# Side-chain changes in an antibody Fv against a DUF3783 protein

The target is the DUF3783 domain-containing protein from Caldisericum exile.

Target sequence: MAKKFLLLGNFTNEEIVKIMQKVKEVINIEDVIFATLTETVKEWKVKDWLKELEEEDAYFKKQKSNK

Starting Fv, with heavy (HC) and light (LC) chains each numbered sequentially: VH: QVQLPESGPRLVKPSETLSLTCSVSGESIDDFNYAWTWIRQHPGKGLEWIGNIEYDGDTDYSPSLKTRLTISIDTSKNQFYLRLNSATAADTAVYYCARLLGVLGFAHWIFPYFDVWGQGTTVTVSS VL: DIVMTQSPLSLPVTPGEPASISCRSSQSVQYRPDYNLLDWYLQKPGQSPQLLIYLASDRLSGVPDRFSGSGSGTYFTLKISRVEAEDVGVYYCMQSLTSPRTFGQGTKVEIK

In silico complex, binder last:
């Protein structure tokens, strides 16, 4: 299943909440990986960031299903 | 201003079910931005996390209580609930409800801290 | 479970003097890339706990700037630059990296 990425830079938490609420109205939020630009990831290659996001999302979903 | 009053019986007999309600006021609990939590504090002791529930009903329970524990949510009443079966004296504590605030983590929404707490309600389990 | 160990457990202070509380976790509470999922709460006498510091070092709006948090990984410190009488109570650290969420045993701060 191909994941969609929404990469958010320099938004406040309040703005991110509103953005995610609007995205939920348009598409299935379970298909979307939301990530924020931090000082650490600014120095990564985009391909490395996206790979790490997919791996983390898969790990979290596996942990949730094992509950 | 958000408030989280806890309510329910103060005295529970051993083997019976401990049941509490948290009534959320000042905001809707039908909101992915928050998770809703039960925490308890035994007499003279520190804090123990019991579990939390999200607006969509997804739960996370303390492993030590999981077999006896149900947390549920009713968004139409703006309430969430604690049910702890087979109560014993070890369940005597002050019970708090608390709100977890969501933030965007690395690849998913996470709930790292409790930003609002109820006043607490004392439940005694005794014959 | 991640065990949180606070030191000291009892901290008598003189108003106007600094105070420091440490919190050690049995495992790293660092969540990538930049987060440390460690909070500090204060329970004043007769009250519910209240949040002071989240994500190791971020002060909640309205908390006086005499409170500061620092540390990473497994060792964290809460500092009060000049203790006031209203700062008495029990301070708890808490980790939220792994379930179950776990608190330290508490540090009782009181005026001597």

All structures and binding outcomes described here are computed rather than measured.

## HC CDR3 and neighboring loops

Design 1 changes HC leucine 104 to threonine, HC alanine 107 to valine and LC tyrosine 35 to leucine. Leu104 rests on target Ile16, Phe34, Ala35 and Thr36, Ala107 meets target Leu53 and Glu56, and Tyr35 grazes target Thr36 and Thr38. Predicted binding is much weaker, and the starting Fv remains the template. No reliable placement emerges, so lost hydrophobic contact at 104 and crowding at 107 are only possibilities.

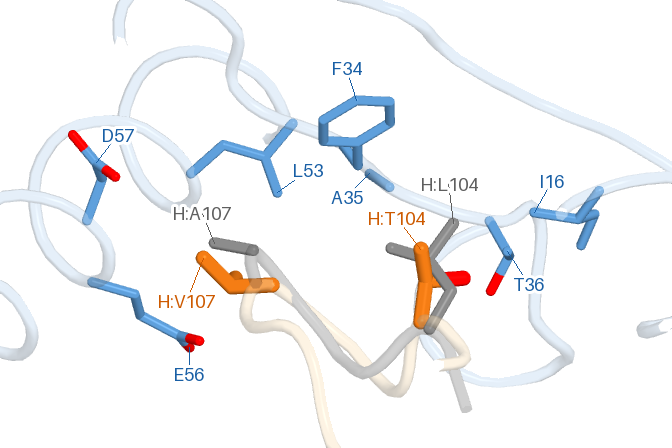
HC alanine 107 to valine and leucine 104 to threonine (old side chains gray, new orange), with target residues including Ile16, Phe34 and Leu53 (blue). Each close-up shows one of several predicted models, with close polar atoms joined by dashes; the text counts only contacts that most of the models share.

Design 2 changes HC leucine 101 to valine and HC phenylalanine 114 to methionine, at CDR3 positions without consistent target contact. The pair is computed to be favorable and enters the template. Val101 brushes target Asn13 and Val17, while Met114 makes no lasting contact. New hydrogen bonds join the backbones of HC Ala107 and target Phe34, and link HC Tyr113 to target Asn13, suggesting that the loop settles differently.

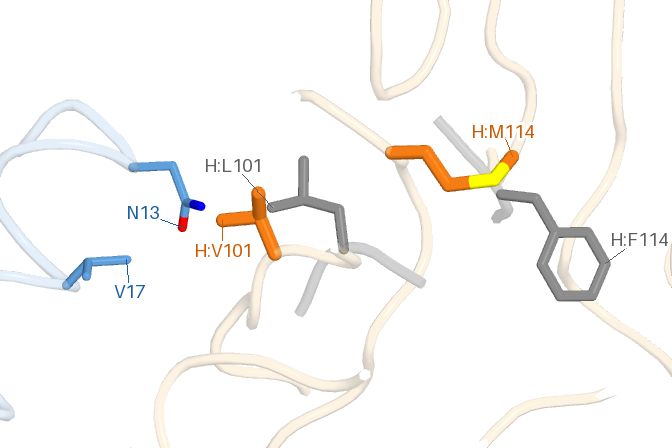
HC leucine 101 to valine and phenylalanine 114 to methionine, with target Asn13 and Val17.

Design 3 changes HC asparagine 33 to glycine and LC arginine 32 to aspartate, one in each CDR1. Asn33 lies against target Val17, and Arg32 forms salt bridges with target Glu52 and Glu56. This design is expected to be a weaker binder and is dropped. Gly33 hardly reaches Val17, and both salt bridges disappear. An aspartate is probably ill suited to facing two glutamates, though either change could contribute.

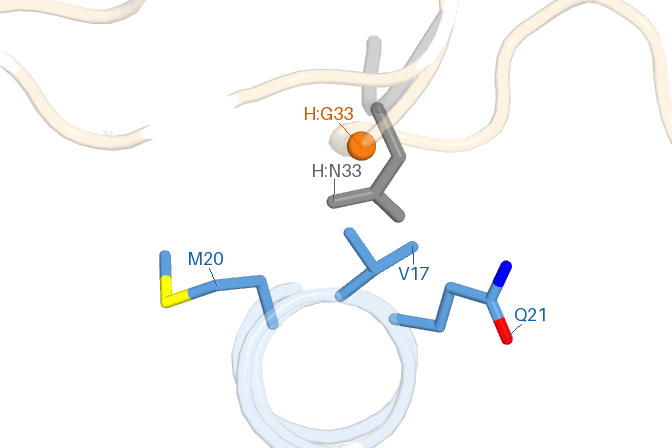
HC asparagine 33 to glycine, with target Val17, Met20 and Gln21.

Design 4 changes HC phenylalanine 106 to leucine, HC alanine 107 to leucine and LC tyrosine 54 to threonine. Phe106 nestles among target Trp44, Trp49, Glu52, Leu53 and Glu56. Ala107 contacts target Leu53, Glu56, Asp57 and the Phe34 backbone, while framework Tyr54 skims target Asn13 and Glu14. The set is predicted to destabilize the complex greatly and is discarded. Without a dependable model of the complex, contacts cannot explain the loss.

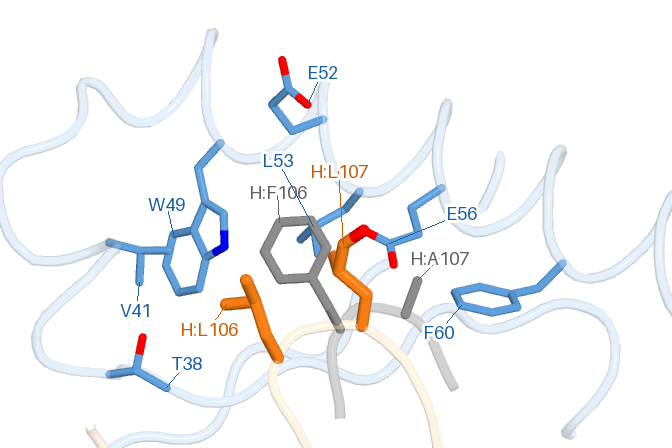
HC phenylalanine 106 and alanine 107 each to leucine, near target Trp49, Glu52, Leu53 and Glu56.

## LC CDR2

Design 5 changes LC leucine 60, which lightly touches target Glu14, to phenylalanine. The change is predicted to be harmless but brings no gain, and the template stands. The ring makes the same marginal contact, so this position is probably too peripheral for added bulk to matter.

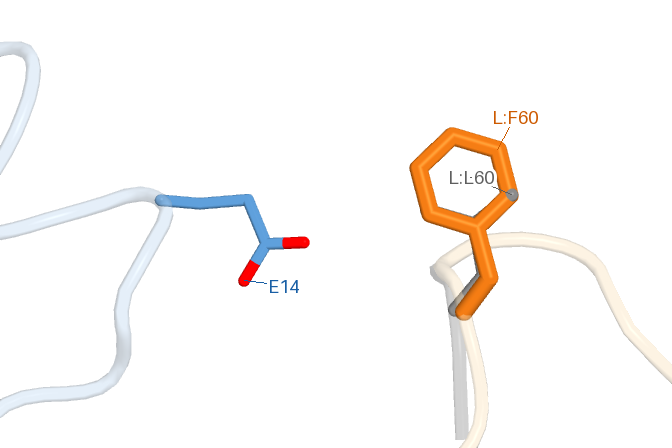
LC leucine 60 to phenylalanine, with target Glu14.

## Along HC CDR3

Design 6 changes HC histidine 108 to lysine and HC tyrosine 113 to phenylalanine. His108 leans on target Phe60, and Tyr113 hydrogen-bonds to target Asn13. Predicted binding is weaker, so neither change is kept. Lys108 still meets Phe60, but Phe113 has no hydroxyl to bond with Asn13, and the backbone bond from HC Ala107 to target Phe34 also goes. These polar losses may account for the decline.

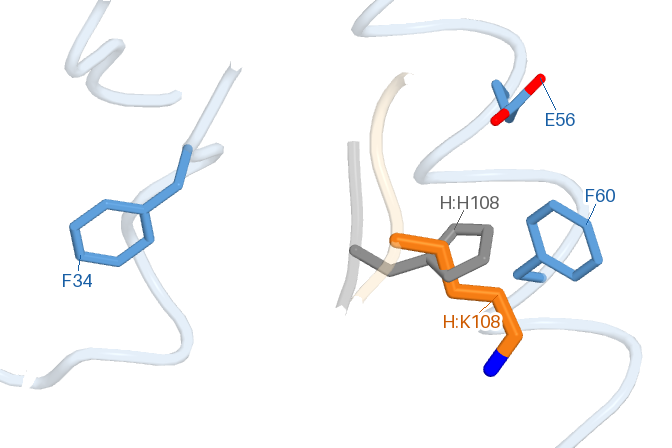
HC histidine 108 to lysine, with target Phe34, Glu56 and Phe60.

Design 7 changes HC glycine 105, in faint contact with target Phe34 and Ala35, to leucine. This is predicted to stabilize the complex and is carried forward. Leu105 only grazes target Glu56, but LC Tyr31 now lies against that glutamate and hydrogen-bonds to it, while HC Ala107 loses its bond to target Phe34. Leucine's own contacts explain little. Replacing a flexible glycine may restrict the loop to a useful shape.

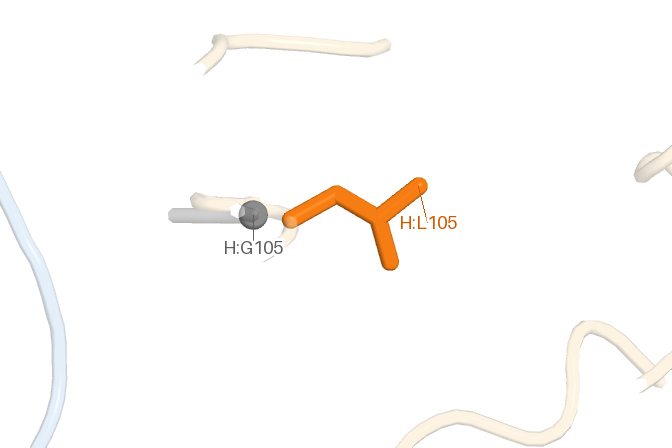
HC glycine 105 to leucine, with no target residue near enough to be drawn.

Design 8 changes HC alanine 107 to glycine. The alanine sits against target Leu53, Glu56 and Asp57, and its backbone hydrogen-bonds to Glu56. The change is computed to be strongly unfavorable, and alanine stays. Gly107 keeps the hydrogen bond but loses the packing, and new backbone bonds from its neighbors do not compensate. The methyl group probably fills a small space against the target helix and may also stiffen the loop.

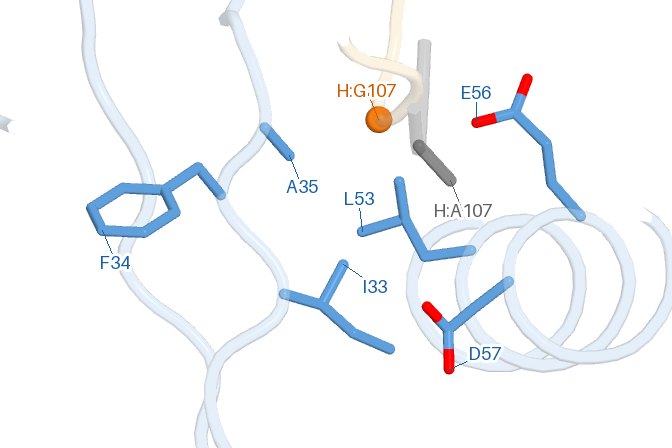
HC alanine 107 to glycine, near target Phe34, Leu53, Glu56 and Asp57.

Design 9 changes HC valine 101 to leucine and HC methionine 114 to phenylalanine, restoring the starting residues. Val101 brushes target Asn13 and Val17, and Met114 has no regular target partner. The result is expected to be a much weaker binder, leaving the template unchanged. Leu101 grazes only Asn13, Phe114 stays off the target, and HC Ala107 loses its packing against target Leu53 and Glu56. As in design 2, the pair seems to act indirectly, by positioning the loop.

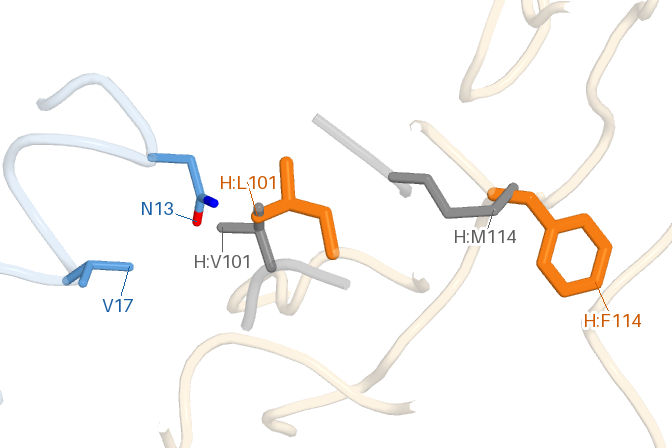
HC valine 101 to leucine and methionine 114 to phenylalanine, with target Asn13 and Val17.

Design 10 changes HC asparagine 33 to threonine, HC valine 101 to serine and HC phenylalanine 106 to asparagine. Asn33 meets target Val17, Val101 skims target Asn13 and Val17, and Phe106 occupies the site around target Trp44, Trp49 and Leu53. The combination is predicted to be very harmful and is dropped. Thr33 adds packing and a hydrogen bond with target Gln21, and Ser101 keeps its light contacts. Asn106 makes only a backbone bond to target Thr36, so losing the ring's nonpolar contacts is the likeliest cause.

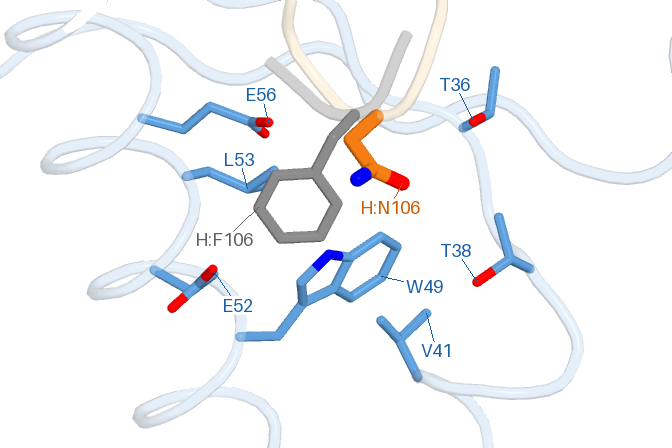
HC phenylalanine 106 to asparagine, near target Thr36, Trp49 and Leu53.

## The CDR1 and CDR2 loops around HC CDR3

Design 11 changes HC aspartate 58 to tyrosine, HC histidine 108 to valine and LC proline 33 to glycine. Asp58 forms a salt bridge with target Lys64, His108 bonds to target Glu56 and rests on Phe60, and Pro33 grazes target Thr40. Predicted binding is far weaker, and the template is retained. Tyr58 lies along target Lys64 and Lys67, Val108 touches Glu56 and Phe60, and Gly33 stays near Thr40. Packing apparently substitutes poorly for the two polar interactions, and glycine may loosen LC CDR1.

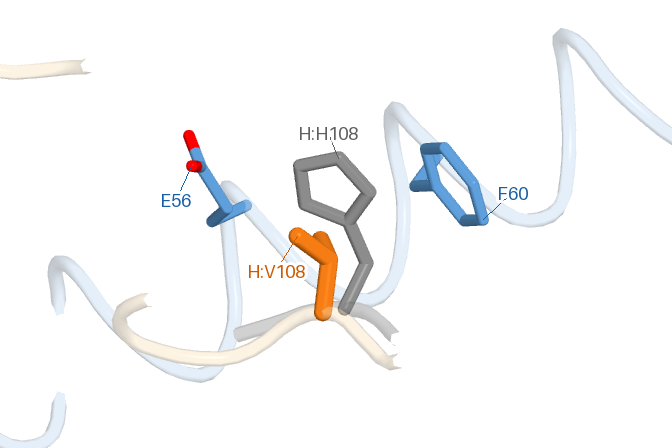
HC histidine 108 to valine, with target Glu56 and Phe60.

Design 12 changes HC asparagine 33 to valine, HC glycine 102 to leucine and LC leucine 60 to phenylalanine. Asn33 contacts target Val17, the Gly102 backbone bonds to target Asn13, and Leu60 just reaches target Glu14. Together the changes are predicted to be helpful, and all three join the template. Val33 covers target Val17 and Gln21, while Leu102 keeps the backbone bond and adds contact with target Met20, as does HC Leu104. Since Phe60 remains marginal and is neutral alone in design 5, fuller nonpolar coverage of this helix by the HC pair probably supplies the gain.

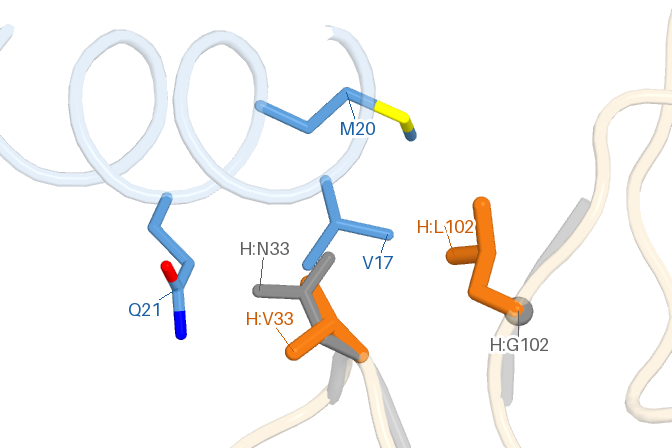
HC asparagine 33 to valine and glycine 102 to leucine, with target Val17, Met20 and Gln21.

Design 13 changes LC tyrosine 35, which skims target Thr36 and Thr38, to threonine. Predicted binding is essentially unchanged, and the template keeps tyrosine. Thr35 has no persistent target contact, while LC Pro33 settles against target Thr40. The ring appears to contribute little here.

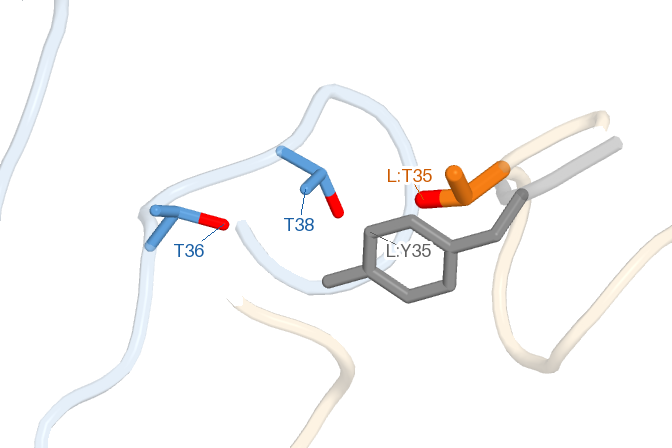
LC tyrosine 35 to threonine, with target Thr36 and Thr38.

Design 14 changes HC threonine 59 to glutamine, HC tryptophan 109 to leucine and LC tyrosine 35 to leucine. Thr59 has no stable target contact, Trp109 covers target Met20 and Phe34, and Tyr35 brushes target Thr36 and Thr38. The set is computed to be highly unfavorable and is not adopted. Gln59 grazes target Lys67, Leu109 scarcely reaches Met20, and Leu35 loses touch with the target. Leucine is probably too small to replace the indole, although this change is not tested alone.

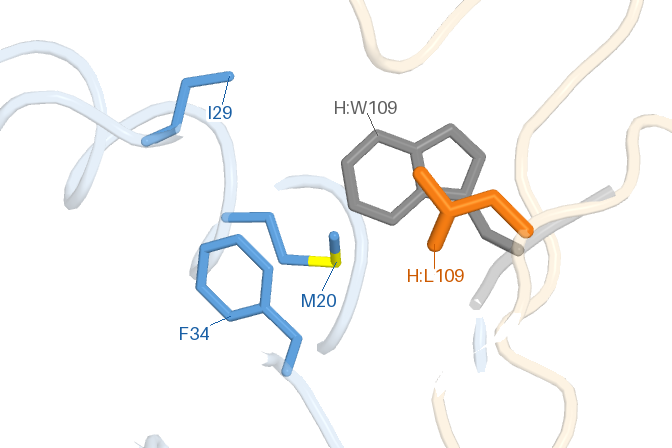
HC tryptophan 109 to leucine, with target Met20, Ile29 and Phe34.

Design 15 changes HC valine 103 to leucine, HC alanine 107 to leucine and LC proline 33 to serine. Val103 and Pro33 lightly touch target Asn13 and Thr40, respectively, and Ala107 fits against target Leu53, Glu56 and Asp57. These changes are predicted to destabilize the complex severely and are discarded. Leu103 presses on Asn13, and Ser33 loses contact. Leu107 retains only Leu53 and gives up the backbone bond to Glu56, suggesting that its bulk displaces the loop.

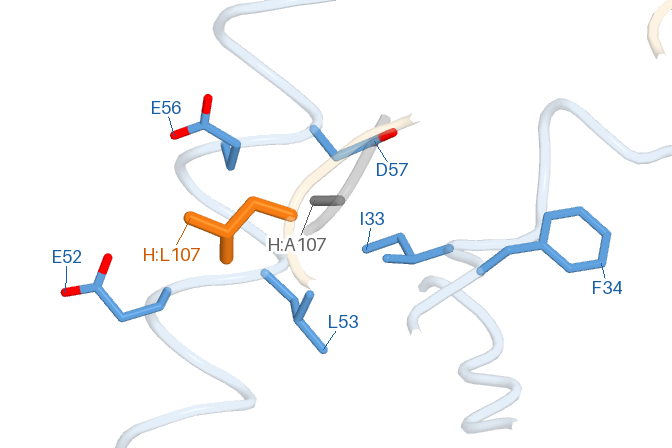
HC alanine 107 to leucine, near target Phe34, Leu53, Glu56 and Asp57.

Design 16 changes HC phenylalanine 32 to aspartate, HC alanine 107 to leucine and LC aspartate 34 to glutamine. Phe32 lies on target Met20, Lys24 and Ile29, Ala107 adjoins target Leu53, Glu56 and Asp57, and Asp34 hydrogen-bonds to target Thr38 and Thr40. This design is expected to be a far weaker binder and is dropped. Asp32 forms a salt bridge with Lys24, Leu107 keeps only its backbone bond to Glu56, and Gln34 merely grazes the threonines. Added charge pairing apparently cannot offset losses at three sites.

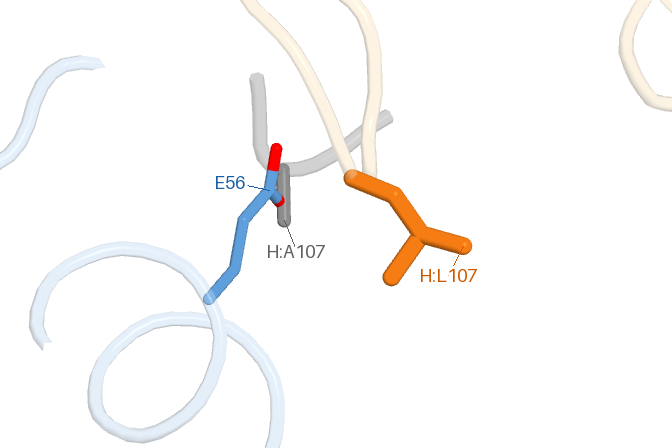
HC alanine 107 to leucine beside target Glu56, with the old binder overlaid on the new pose.

## The whole interface

Design 12 is the best overall, with predicted binding much stronger than that of the starting Fv. It carries HC Val33, Val101, Leu102, Leu105 and Met114, plus LC Phe60.

Final sequences: VH: QVQLPESGPRLVKPSETLSLTCSVSGESIDDFVYAWTWIRQHPGKGLEWIGNIEYDGDTDYSPSLKTRLTISIDTSKNQFYLRLNSATAADTAVYYCARLVLVLLFAHWIFPYMDVWGQGTTVTVSS VL: DIVMTQSPLSLPVTPGEPASISCRSSQSVQYRPDYNLLDWYLQKPGQSPQLLIYLASDRFSGVPDRFSGSGSGTYFTLKISRVEAEDVGVYYCMQSLTSPRTFGQGTKVEIK

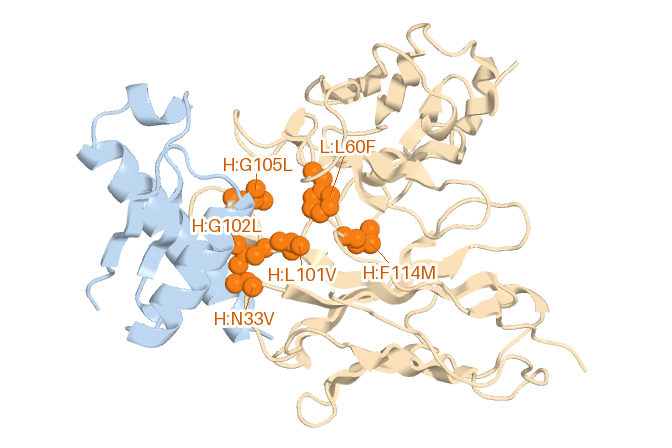
The final complex, with the target pale blue, the binder pale orange and side chains that differ from the start as orange spheres.

The predictions favor a largely hydrophobic HC CDR3, with aromatic Phe106 against target Trp44, Trp49 and Leu53, and Leu104 and Trp109 over target Met20 and Phe34. Nonpolar HC Val33 and Leu102 extend coverage across target Val17, Met20 and Gln21. HC Leu105 and the Val101 and Met114 pair are also favored, probably for shaping the loop. HC position 107 prefers alanine: glycine alone is strongly unfavorable, as is every combination containing valine or leucine there.

Around this core, the predictions favor complementary polar groups: LC Arg32 facing target Glu52 and Glu56, HC His108 at target Glu56, HC Asp58 at target Lys64, HC Tyr113 at target Asn13, and LC Asp34 at target Thr38 and Thr40. Mostly on the evidence of combined changes, they argue against removing these polar partners, reversing the charge beside the target's glutamates, or shrinking the central aromatic residues.